Researcher: The target is a helix-turn-helix protein from Bacteroidota, possibly one domain of a larger chain, and the binder is a nanobody.

Target sequence: MKREELLRSREYWLMKIQNGIFNLTEQYIKNNNLNKTQLAVELGVTREYISDVLNGDFDDKISKLVYLSLAMNKVPVVSYIDMNECLSNDAVDGGAK

Starting nanobody: EVQLVESGGGLVQPGGSLRLSCAASGGTLSYYTIGWFRQAPGKEREFVAAINEILGGTAYADSVKGRFTISADNSKNTAYLQMNSLKPEDTAVYYCAKIYRIRNYDWGQGTLVTVSS

Here is the predicted structure of the unmutated complex.
């Protein structure tokens, strides 16, 4: 897939966001010596819910993303970049090749 | 400061049912993970069930899946544990807990459930 096609795709940017909460969750589990079952208990959700996050498959309400971030002691920050700047500048394209 | 009061414990025959209640004052239960735990004599406190209404989820210990159901009524600021098909090994003091900022628990005083012939 060409770089421009990738950067214009909804799936690429969704995956970048999903990877964010995946990485946060994975790091939180490791740093606190937890497992998926223990985290699920603490959050009051199923193991399957945690597994979806850890498979990079989180696609739920923004309010839940914020809740999860804060529960794991991180502040979510969202910013937007002009598409033309993204296309012309490798530093802001999320590592597209 | 949230105060949690459990009720609904008692003596029941094997195969019977009970519903436990966890009423909260001084805070809103639906903002937190609310859990039920139990402690049999001489044993450590063990997880039973939890609910998080913000995340829209529940969790259950394997030993109670299919028999117990956790729920909440926000208008009464109360969580419930419906316990069906009770067994003698379910005999314990049941505690409600508010789980604050993962790994931080506020506990109720407990309610005794005895399952015996």
């Amino acid at each position: 897939m060409k770089r421009e096609e990738l950067l214009r795709s909804r799936e690429y940017w969704l995956m970048k966001i999903q990877n964010g909460i995946f990485n946060l969750t994975e790091q939180y589990i490791k740093n606190n010596n937890l497992n998926k079952t223990q985290l699920a208990v603490e959050l009051g959700v199923t193991r399957e819910y945690i597994s979806d996050v850890l498979n990079g498959d989180f696609d739920d309400k923004i309010s839940k993303l914020v809740y999860l971030s804060l529960a794991m002691n991180k502040v979510p920050v969202v910013s937007y970049i002009d598409m033309n700047e993204c296309l012309s500048n490798d530093a802001v394209d999320g590592g597209a090749k | 400061e949230v105060q949690l009061v459990e009720s609904g414990g008692g003596l029941v025959q094997p195969g019977g049912s009970l519903r436990l209640s966890c009423a909260a004052s001084g805070g809103t239960l639906s903002y937190y993970t609310i859990g039920w735990f139990r402690q049999a004599p001489g044993k450590e406190r063990e997880f039973v069930a939890a609910i998080n209404e913000i995340l829209g989820g529940t969790a259950y210990a394997d030993s109670v899946k299919g028999r117990f159901t956790i729920s909440a009524d926000n208008s009464k600021n109360t969580a419930y544990l419906q316990m069906n098909s009770l067994k003698p090994e379910d005999t314990a003091v049941y505690y409600c807990a508010k789980i604050y900022r993962i790994r931080n628990y506020d506990w109720g005083q407990g309610t005794l459930v005895t399952v015996s012939s």

Where does it sit?

Modeller: Across the target's helices around Glu42 and Tyr67 and the loop containing Gly44. All structures and binding effects here come from computational prediction, not laboratory testing. Numbering is sequential along each chain, not by an antibody scheme.

Researcher: In CDR1, Tyr32 grazes the target's Tyr67. In CDR3, Arg103 packs against the target's Asn32 and Leu34 and hydrogen-bonds to Asn32 and Glu42. Is the binder improved by Y32D with R103N?

Modeller: It appears not; predicted binding worsens, and no reliable pose emerges. Asparagine may be too short to replace arginine, but either substitution could be responsible.

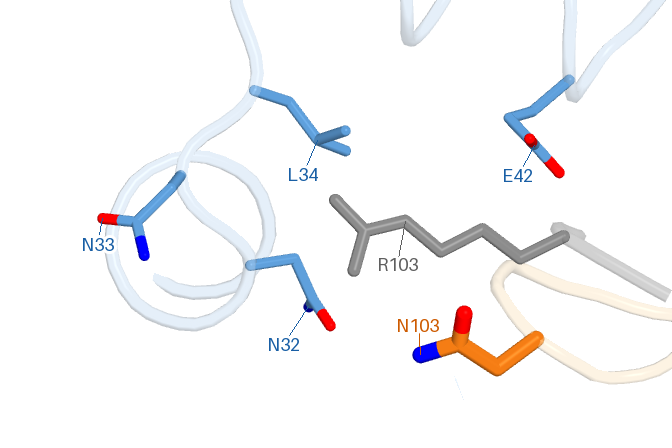
R103N by the target's Asn32, Leu34 and Glu42, with the old side chain gray, the new one orange and target residues blue. Only one of the repeated predictions is pictured each time, with dashes for its possible hydrogen bonds; only those that persist from model to model count as bonds in the text.

Researcher: CDR1's Tyr31 brushes the target's Tyr67, and CDR3's Tyr105 packs against and hydrogen-bonds to the target's Glu42. With Y31Q and Y105R, would the binder hold more firmly?

Modeller: Yes, more firmly in the prediction, so this becomes the working design. Gln31 stays marginal, while Arg105 forms a salt bridge with Glu42. That charge pairing may help, although the binder's Leu55 loses the target's Leu43, and its Asp62 loses a salt bridge to the target's Arg47.

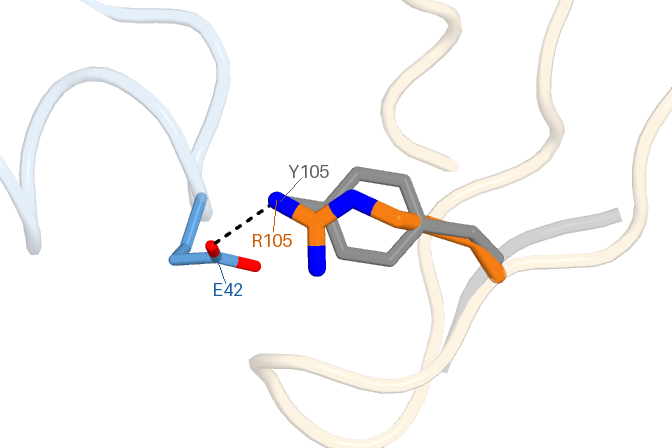
Y105R beside the target's Glu42.

Researcher: In CDR2, Ala50 lightly touches the target's Val41 and Gly44, and Gly57 its Gly44 and Val45. Is the A50S, G57L variant a stronger binder?

Modeller: No, it is predicted to be much weaker, with no dependable pose. Small residues this near the target's loop may have little room to grow.

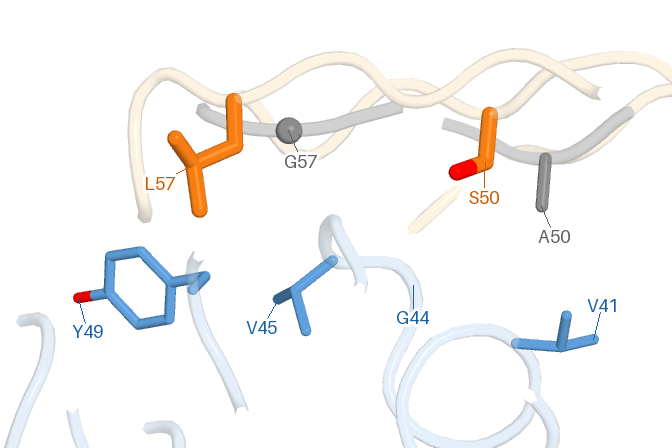
G57L and A50S near the target's Val41, Gly44 and Val45.

Researcher: CDR1's Thr33 packs on the target's Glu42 and Leu43 and hydrogen-bonds to their backbone. What is the impact of T33F, together with G57N beside the target's loop?

Modeller: Computed binding strength falls sharply, and the placement is uncertain. Phenylalanine is bulky and lacks threonine's hydrogen-bonding hydroxyl, though losing the glycine could matter too.

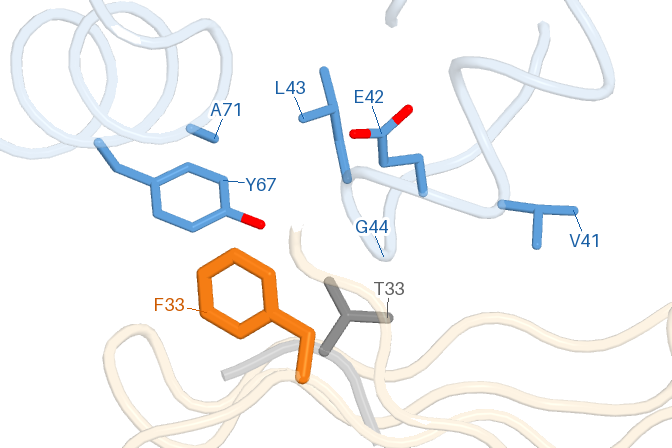
T33F by the target's Glu42 and Leu43.

Researcher: CDR2's Asn52 hydrogen-bonds to the target's Tyr67 and the backbone of Leu43 and Gly44, and packs on Gly44 and Tyr67. N52S with G57S: good idea or bad?

Modeller: Bad; predicted affinity drops steeply, without a trustworthy pose. Serine probably cannot span Leu43 and Tyr67 as asparagine's amide does, but Gly57 changes as well.

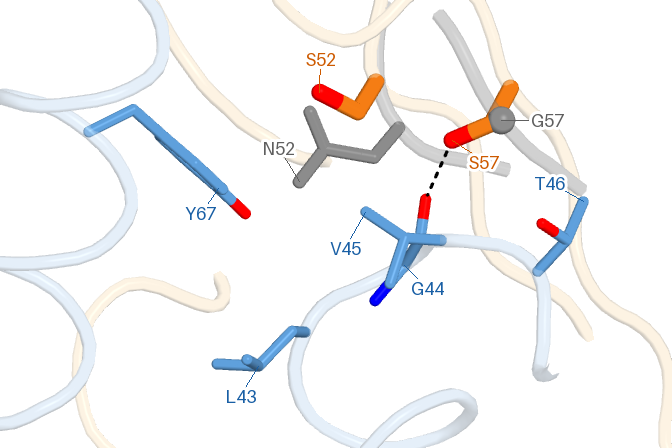
N52S and G57S near the target's Leu43, Gly44 and Tyr67.

Researcher: In CDR3, Arg101 skims the target's Tyr28, and Ile102 packs against its Tyr28, Glu42 and Leu43. Do R101T and I102Y improve the binder?

Modeller: It appears so, by a large predicted margin, and both enter the working design. Thr101 makes little contact. Tyr102 lies against the target's Leu34, Gln38 and Val41, with its backbone hydrogen-bonded to Glu42; the ring plausibly suits that partly hydrophobic patch. The binder's Leu55 regains Leu43, while its Arg103 loses Leu34 and Glu42, and its Arg105 loses the salt bridge.

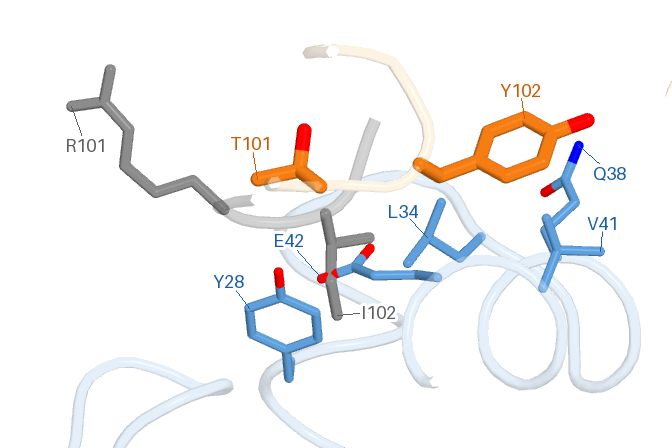
I102Y and R101T by the target's Tyr28, Leu34, Gln38 and Val41, with the old binder laid onto the new pose.

Researcher: Gln31 only grazes the target's Tyr67, while Asn52 links it to the target's loop. Would Q31M and N52M give a firmer hold?

Modeller: No, a far looser one is expected, with no clear pose. Methionine cannot reproduce the amide's hydrogen bonds at 52, a likely but unisolated cause.

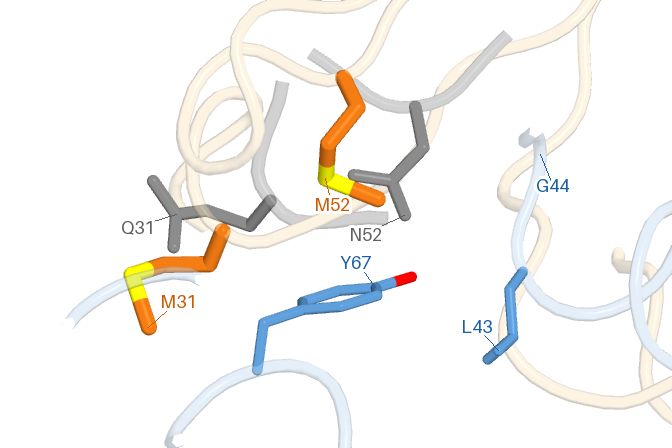
N52M and Q31M near the target's Leu43, Gly44 and Tyr67.

Researcher: Is a variant with N52Q at that same link, plus T101Y where threonine brushes the target's Tyr28 and Glu42, a stronger binder?

Modeller: No, it is modelled as much weaker and finds no convincing pose. Glutamine keeps the amide but extends it, so length may matter, unless the bulk of Tyr101 is responsible.

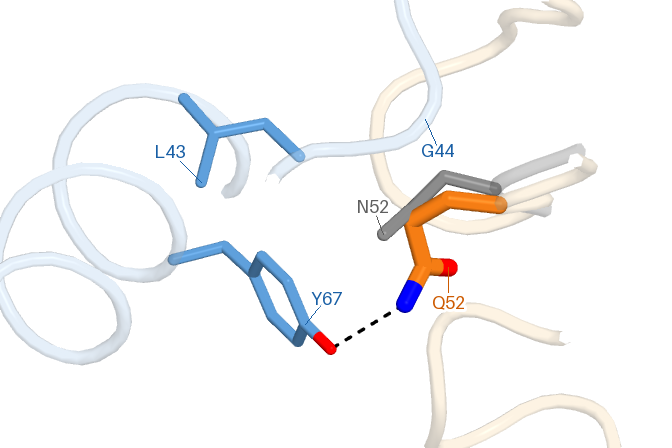
N52Q by the target's Leu43, Gly44 and Tyr67.

Researcher: CDR2's Thr58 pairs backbone to backbone with the target's Gly44 and Thr46, and Arg105 now has no lasting contact. How do T58S and R105M affect binding?

Modeller: Predicted binding strength increases, and both join the working design. Ser58 keeps the backbone pairing and Met105 makes no stable contact, so the contacts don't explain the gain.

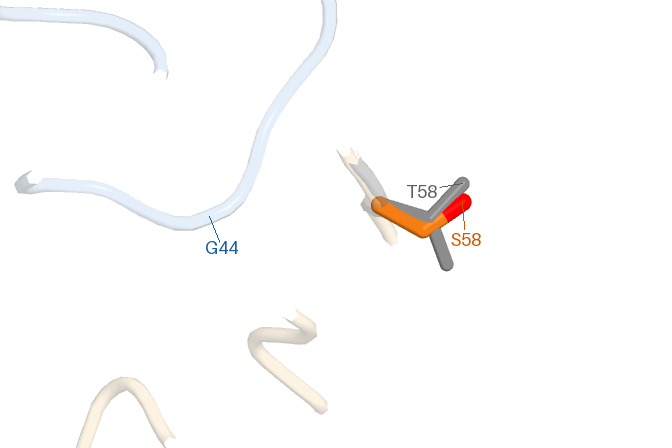
T58S beside the target's Gly44.

Researcher: Ala50 skims the target's Val41 and Gly44, and Tyr102 covers its Leu34, Gln38 and Val41. A50H with Y102T: good or bad for binding?

Modeller: Bad; computed binding drops heavily, and the pose is unresolved. Histidine may crowd the loop, and threonine offers much less packing surface than tyrosine.

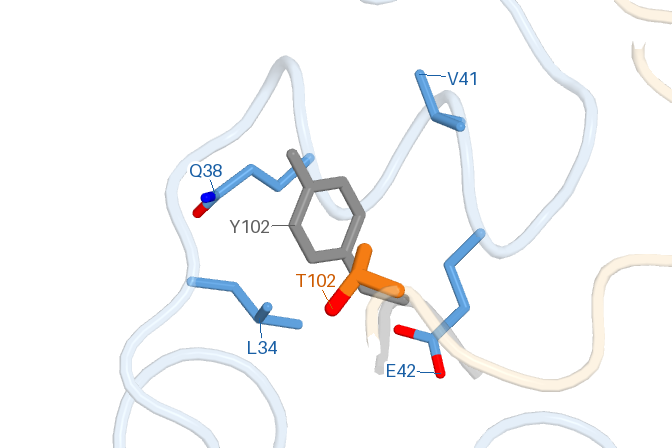
Y102T by the target's Leu34, Gln38, Val41 and Glu42.

Researcher: Arg103 now hydrogen-bonds to the backbone of the target's Asn32 and Asn33, and Gly57 still brushes the target's loop. Is the binder improved by G57A and R103K?

Modeller: It appears not; predicted binding worsens greatly. Lys103 reaches only Asn32, perhaps because it lacks arginine's branched donor group. Ala57 packs on the target's Val45, but the binder's Asn52 and Ser58 lose their backbone bonds to Gly44 and Thr46, respectively.

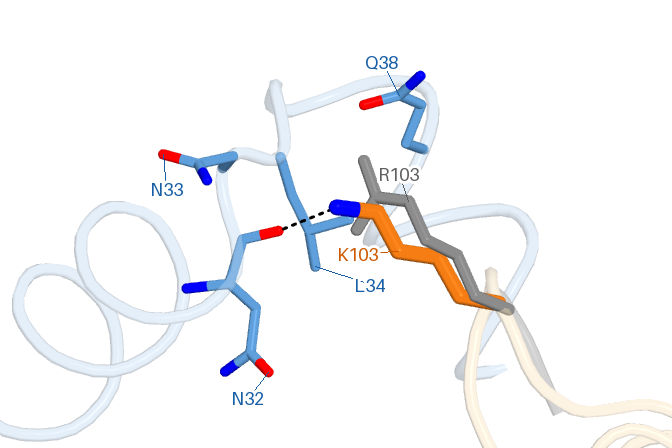
R103K near the target's Asn32 and Asn33.

Researcher: CDR2's Ile54 rests on the target's Tyr67. With I54L, and A50Q beside the target's Val41 and Gly44, would the binder hold more firmly?

Modeller: No, far less firmly in the model, which settles on no reliable pose. Leucine preserves hydrophobicity, so I suspect crowding at 50 more, though the different branching at 54 could contribute.

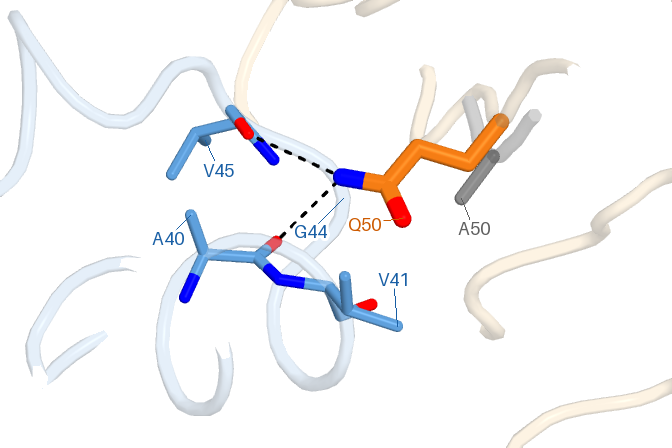
A50Q near the target's Ala40, Val41, Gly44 and Val45.

Researcher: CDR2's Leu55 nestles among the target's Leu43, Val45, Lys64, Tyr67 and Leu68, and Ser58 pairs with the target's loop. Is the L55I, S58Y variant stronger?

Modeller: No, it is predicted to be far weaker. Ile55 trades Leu43 for the target's Tyr49, while Tyr58 keeps the pairing. Backbone bonds from the binder's Gln31 to Tyr67 and Asn52 to Gly44 disappear, suggesting the binder sits differently.

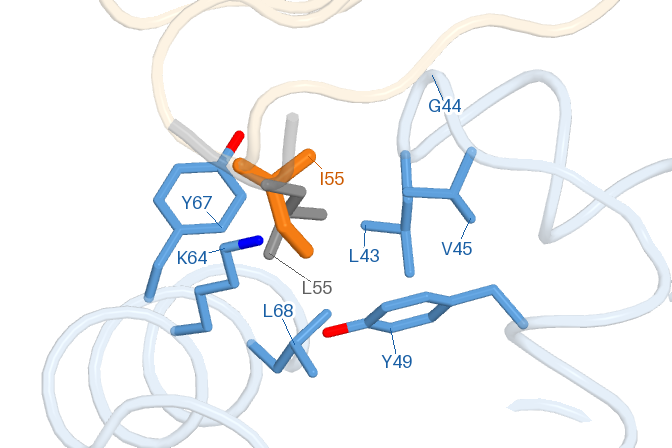
L55I among the target's Leu43, Val45, Tyr49, Lys64, Tyr67 and Leu68.

Researcher: What is the impact of N52S with Y102V, which changes the link to the target's Leu43 and Tyr67 and the ring on its Leu34 and Val41?

Modeller: Expected binding strength decreases greatly, with no credible pose. Both side chains shrink, plausibly weakening separate parts of the interface at once.

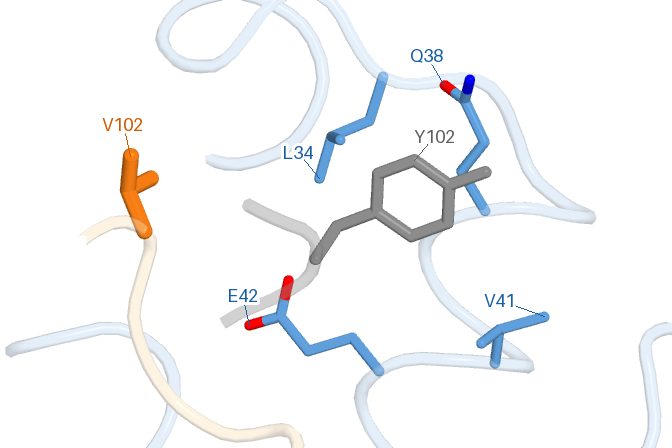
Y102V by the target's Leu34, Gln38 and Val41, with the variant laid onto the earlier design's pose.

Researcher: Asn52 and Ser58 both hydrogen-bond to the target's Gly44. N52M with S58V: good idea or bad?

Modeller: Bad; predicted affinity falls a long way. Met52 merely brushes the target's Leu43 and Gly44, and Val58 keeps Gly44 but loses Thr46. The binder's Thr33 also loses its bond to Leu43, and Gln31 its bond to Tyr67. The polar network seems to unravel.

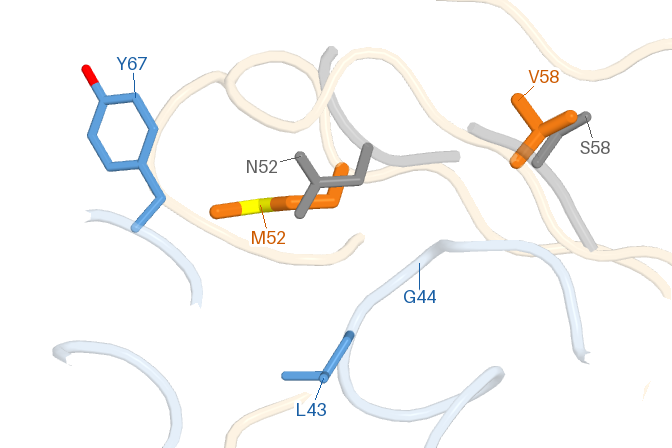
N52M and S58V near the target's Leu43, Gly44 and Tyr67.

Researcher: Gly57 and its CDR2 neighbor Ala59 lightly touch the target's Gly44 and Val45, and Ala59 also its Ala40. Do G57A and A59T improve the binder?

Modeller: It appears not; modelled binding worsens. Both new residues pack on Val45, yet the same backbone bonds vanish as in the earlier G57A variant. Even a methyl group at 57 may push the backbones apart.

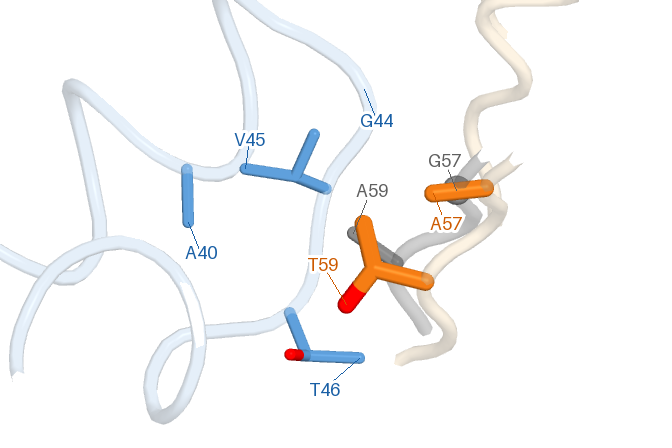
A59T and G57A by the target's Gly44, Val45 and Thr46.

Researcher: CDR3's Tyr100 grazes the target's Glu42, while Tyr102 covers the patch around its Val41. Would Y100M and Y102N give a firmer hold?

Modeller: No, the predicted hold is much weaker. Met100 remains peripheral, and Asn102 keeps the backbone bond to Glu42 but none of the packing, probably the main cost. The binder's Thr101 gains the target's Ala71, while Gln31 loses its bond to Tyr67.

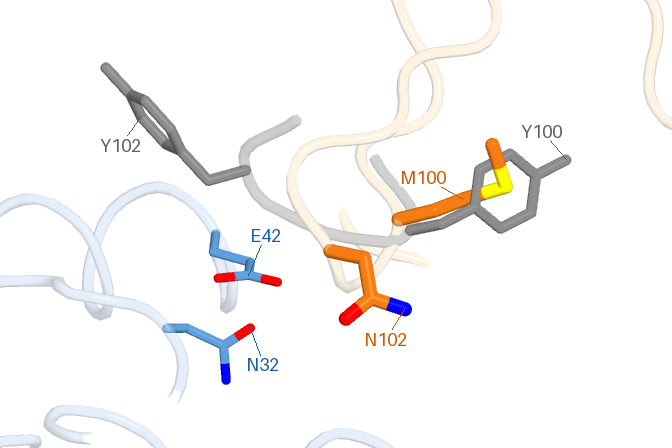
Y102N and Y100M near the target's Asn32 and Glu42, with the old binder laid onto the new pose.

Researcher: Is the L55I, Y102W variant stronger? It replaces the residues packed against the target's Leu43 and Val41, respectively.

Modeller: No, it is computed to be far weaker. Trp102 retains tyrosine's contacts, but Ile55 again swaps Leu43 for Tyr49, and the binder's Gln31, Asn52 and Ser58 lose backbone bonds. The recurrence suggests isoleucine's branching fits poorly, though tryptophan isn't cleared.

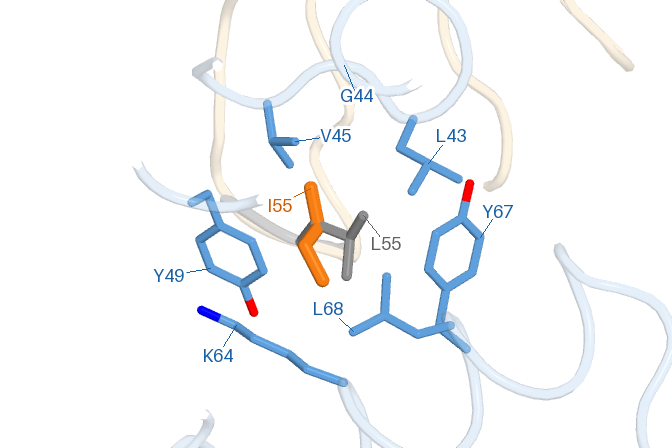
L55I by the target's Leu43, Val45, Tyr49 and Tyr67.

Researcher: Ser58 pairs with the target's Gly44 and Thr46, and Tyr102 lies on its Leu34, Gln38 and Val41. How do S58T and Y102V affect binding?

Modeller: Predicted binding strength decreases. Thr58 keeps the pairing. Val102 packs on Gln38 and Glu42, and Thr101 gains Glu42, but the lost packing on Leu34 and Val41 probably costs more. A pose survives here, hinting that N52S contributed to the earlier Y102V variant's larger drop.

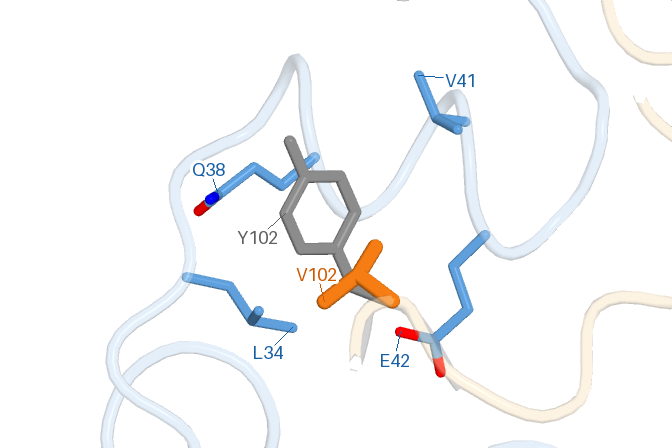
Y102V near the target's Leu34, Gln38, Val41 and Glu42.

Researcher: Which design is best overall?

Modeller: The working design, carrying Y31Q, T58S, R101T, I102Y and Y105M relative to the start. It is predicted to bind far better, with moderate confidence in its interface.

Final sequence: EVQLVESGGGLVQPGGSLRLSCAASGGTLSQYTIGWFRQAPGKEREFVAAINEILGGSAYADSVKGRFTISADNSKNTAYLQMNSLKPEDTAVYYCAKIYTYRNMDWGQGTLVTVSS

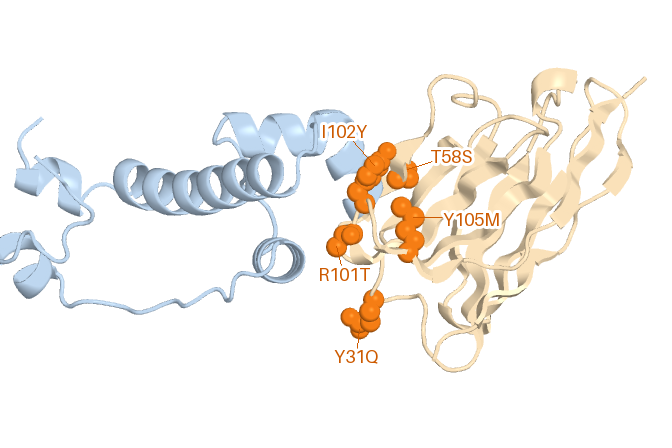
The final complex, with the target pale blue, the binder pale orange and side chains that differ from the start as orange spheres.

Researcher: What does this target want from a binder?

Modeller: The predictions favor close hydrogen bonding to the target's backbone from Glu42 to Thr46, through the binder's Thr33, Asn52 and the backbone of residue 58, where serine serves. Ala50 and Gly57 seem best kept small.

Around that, they favor hydrophobic packing: the binder's Leu55 against the target's Leu43, Val45 and Leu68, Ile54 on Tyr67, Ile99 on Glu42, framework Phe47 on Val41, and Tyr102 over Leu34, Gln38 and Val41. The binder's Arg103 supplies long-reaching donors for the backbone of Asn32 and Asn33, while position 105 needs no salt bridge.

They disfavor replacing Asn52, adding bulk at 33, 50 or 57, isoleucine at 55 and small side chains at 102. Since substitutions always come in pairs, each preference is an inference, but added packing repeatedly fails to make up for lost backbone hydrogen bonds.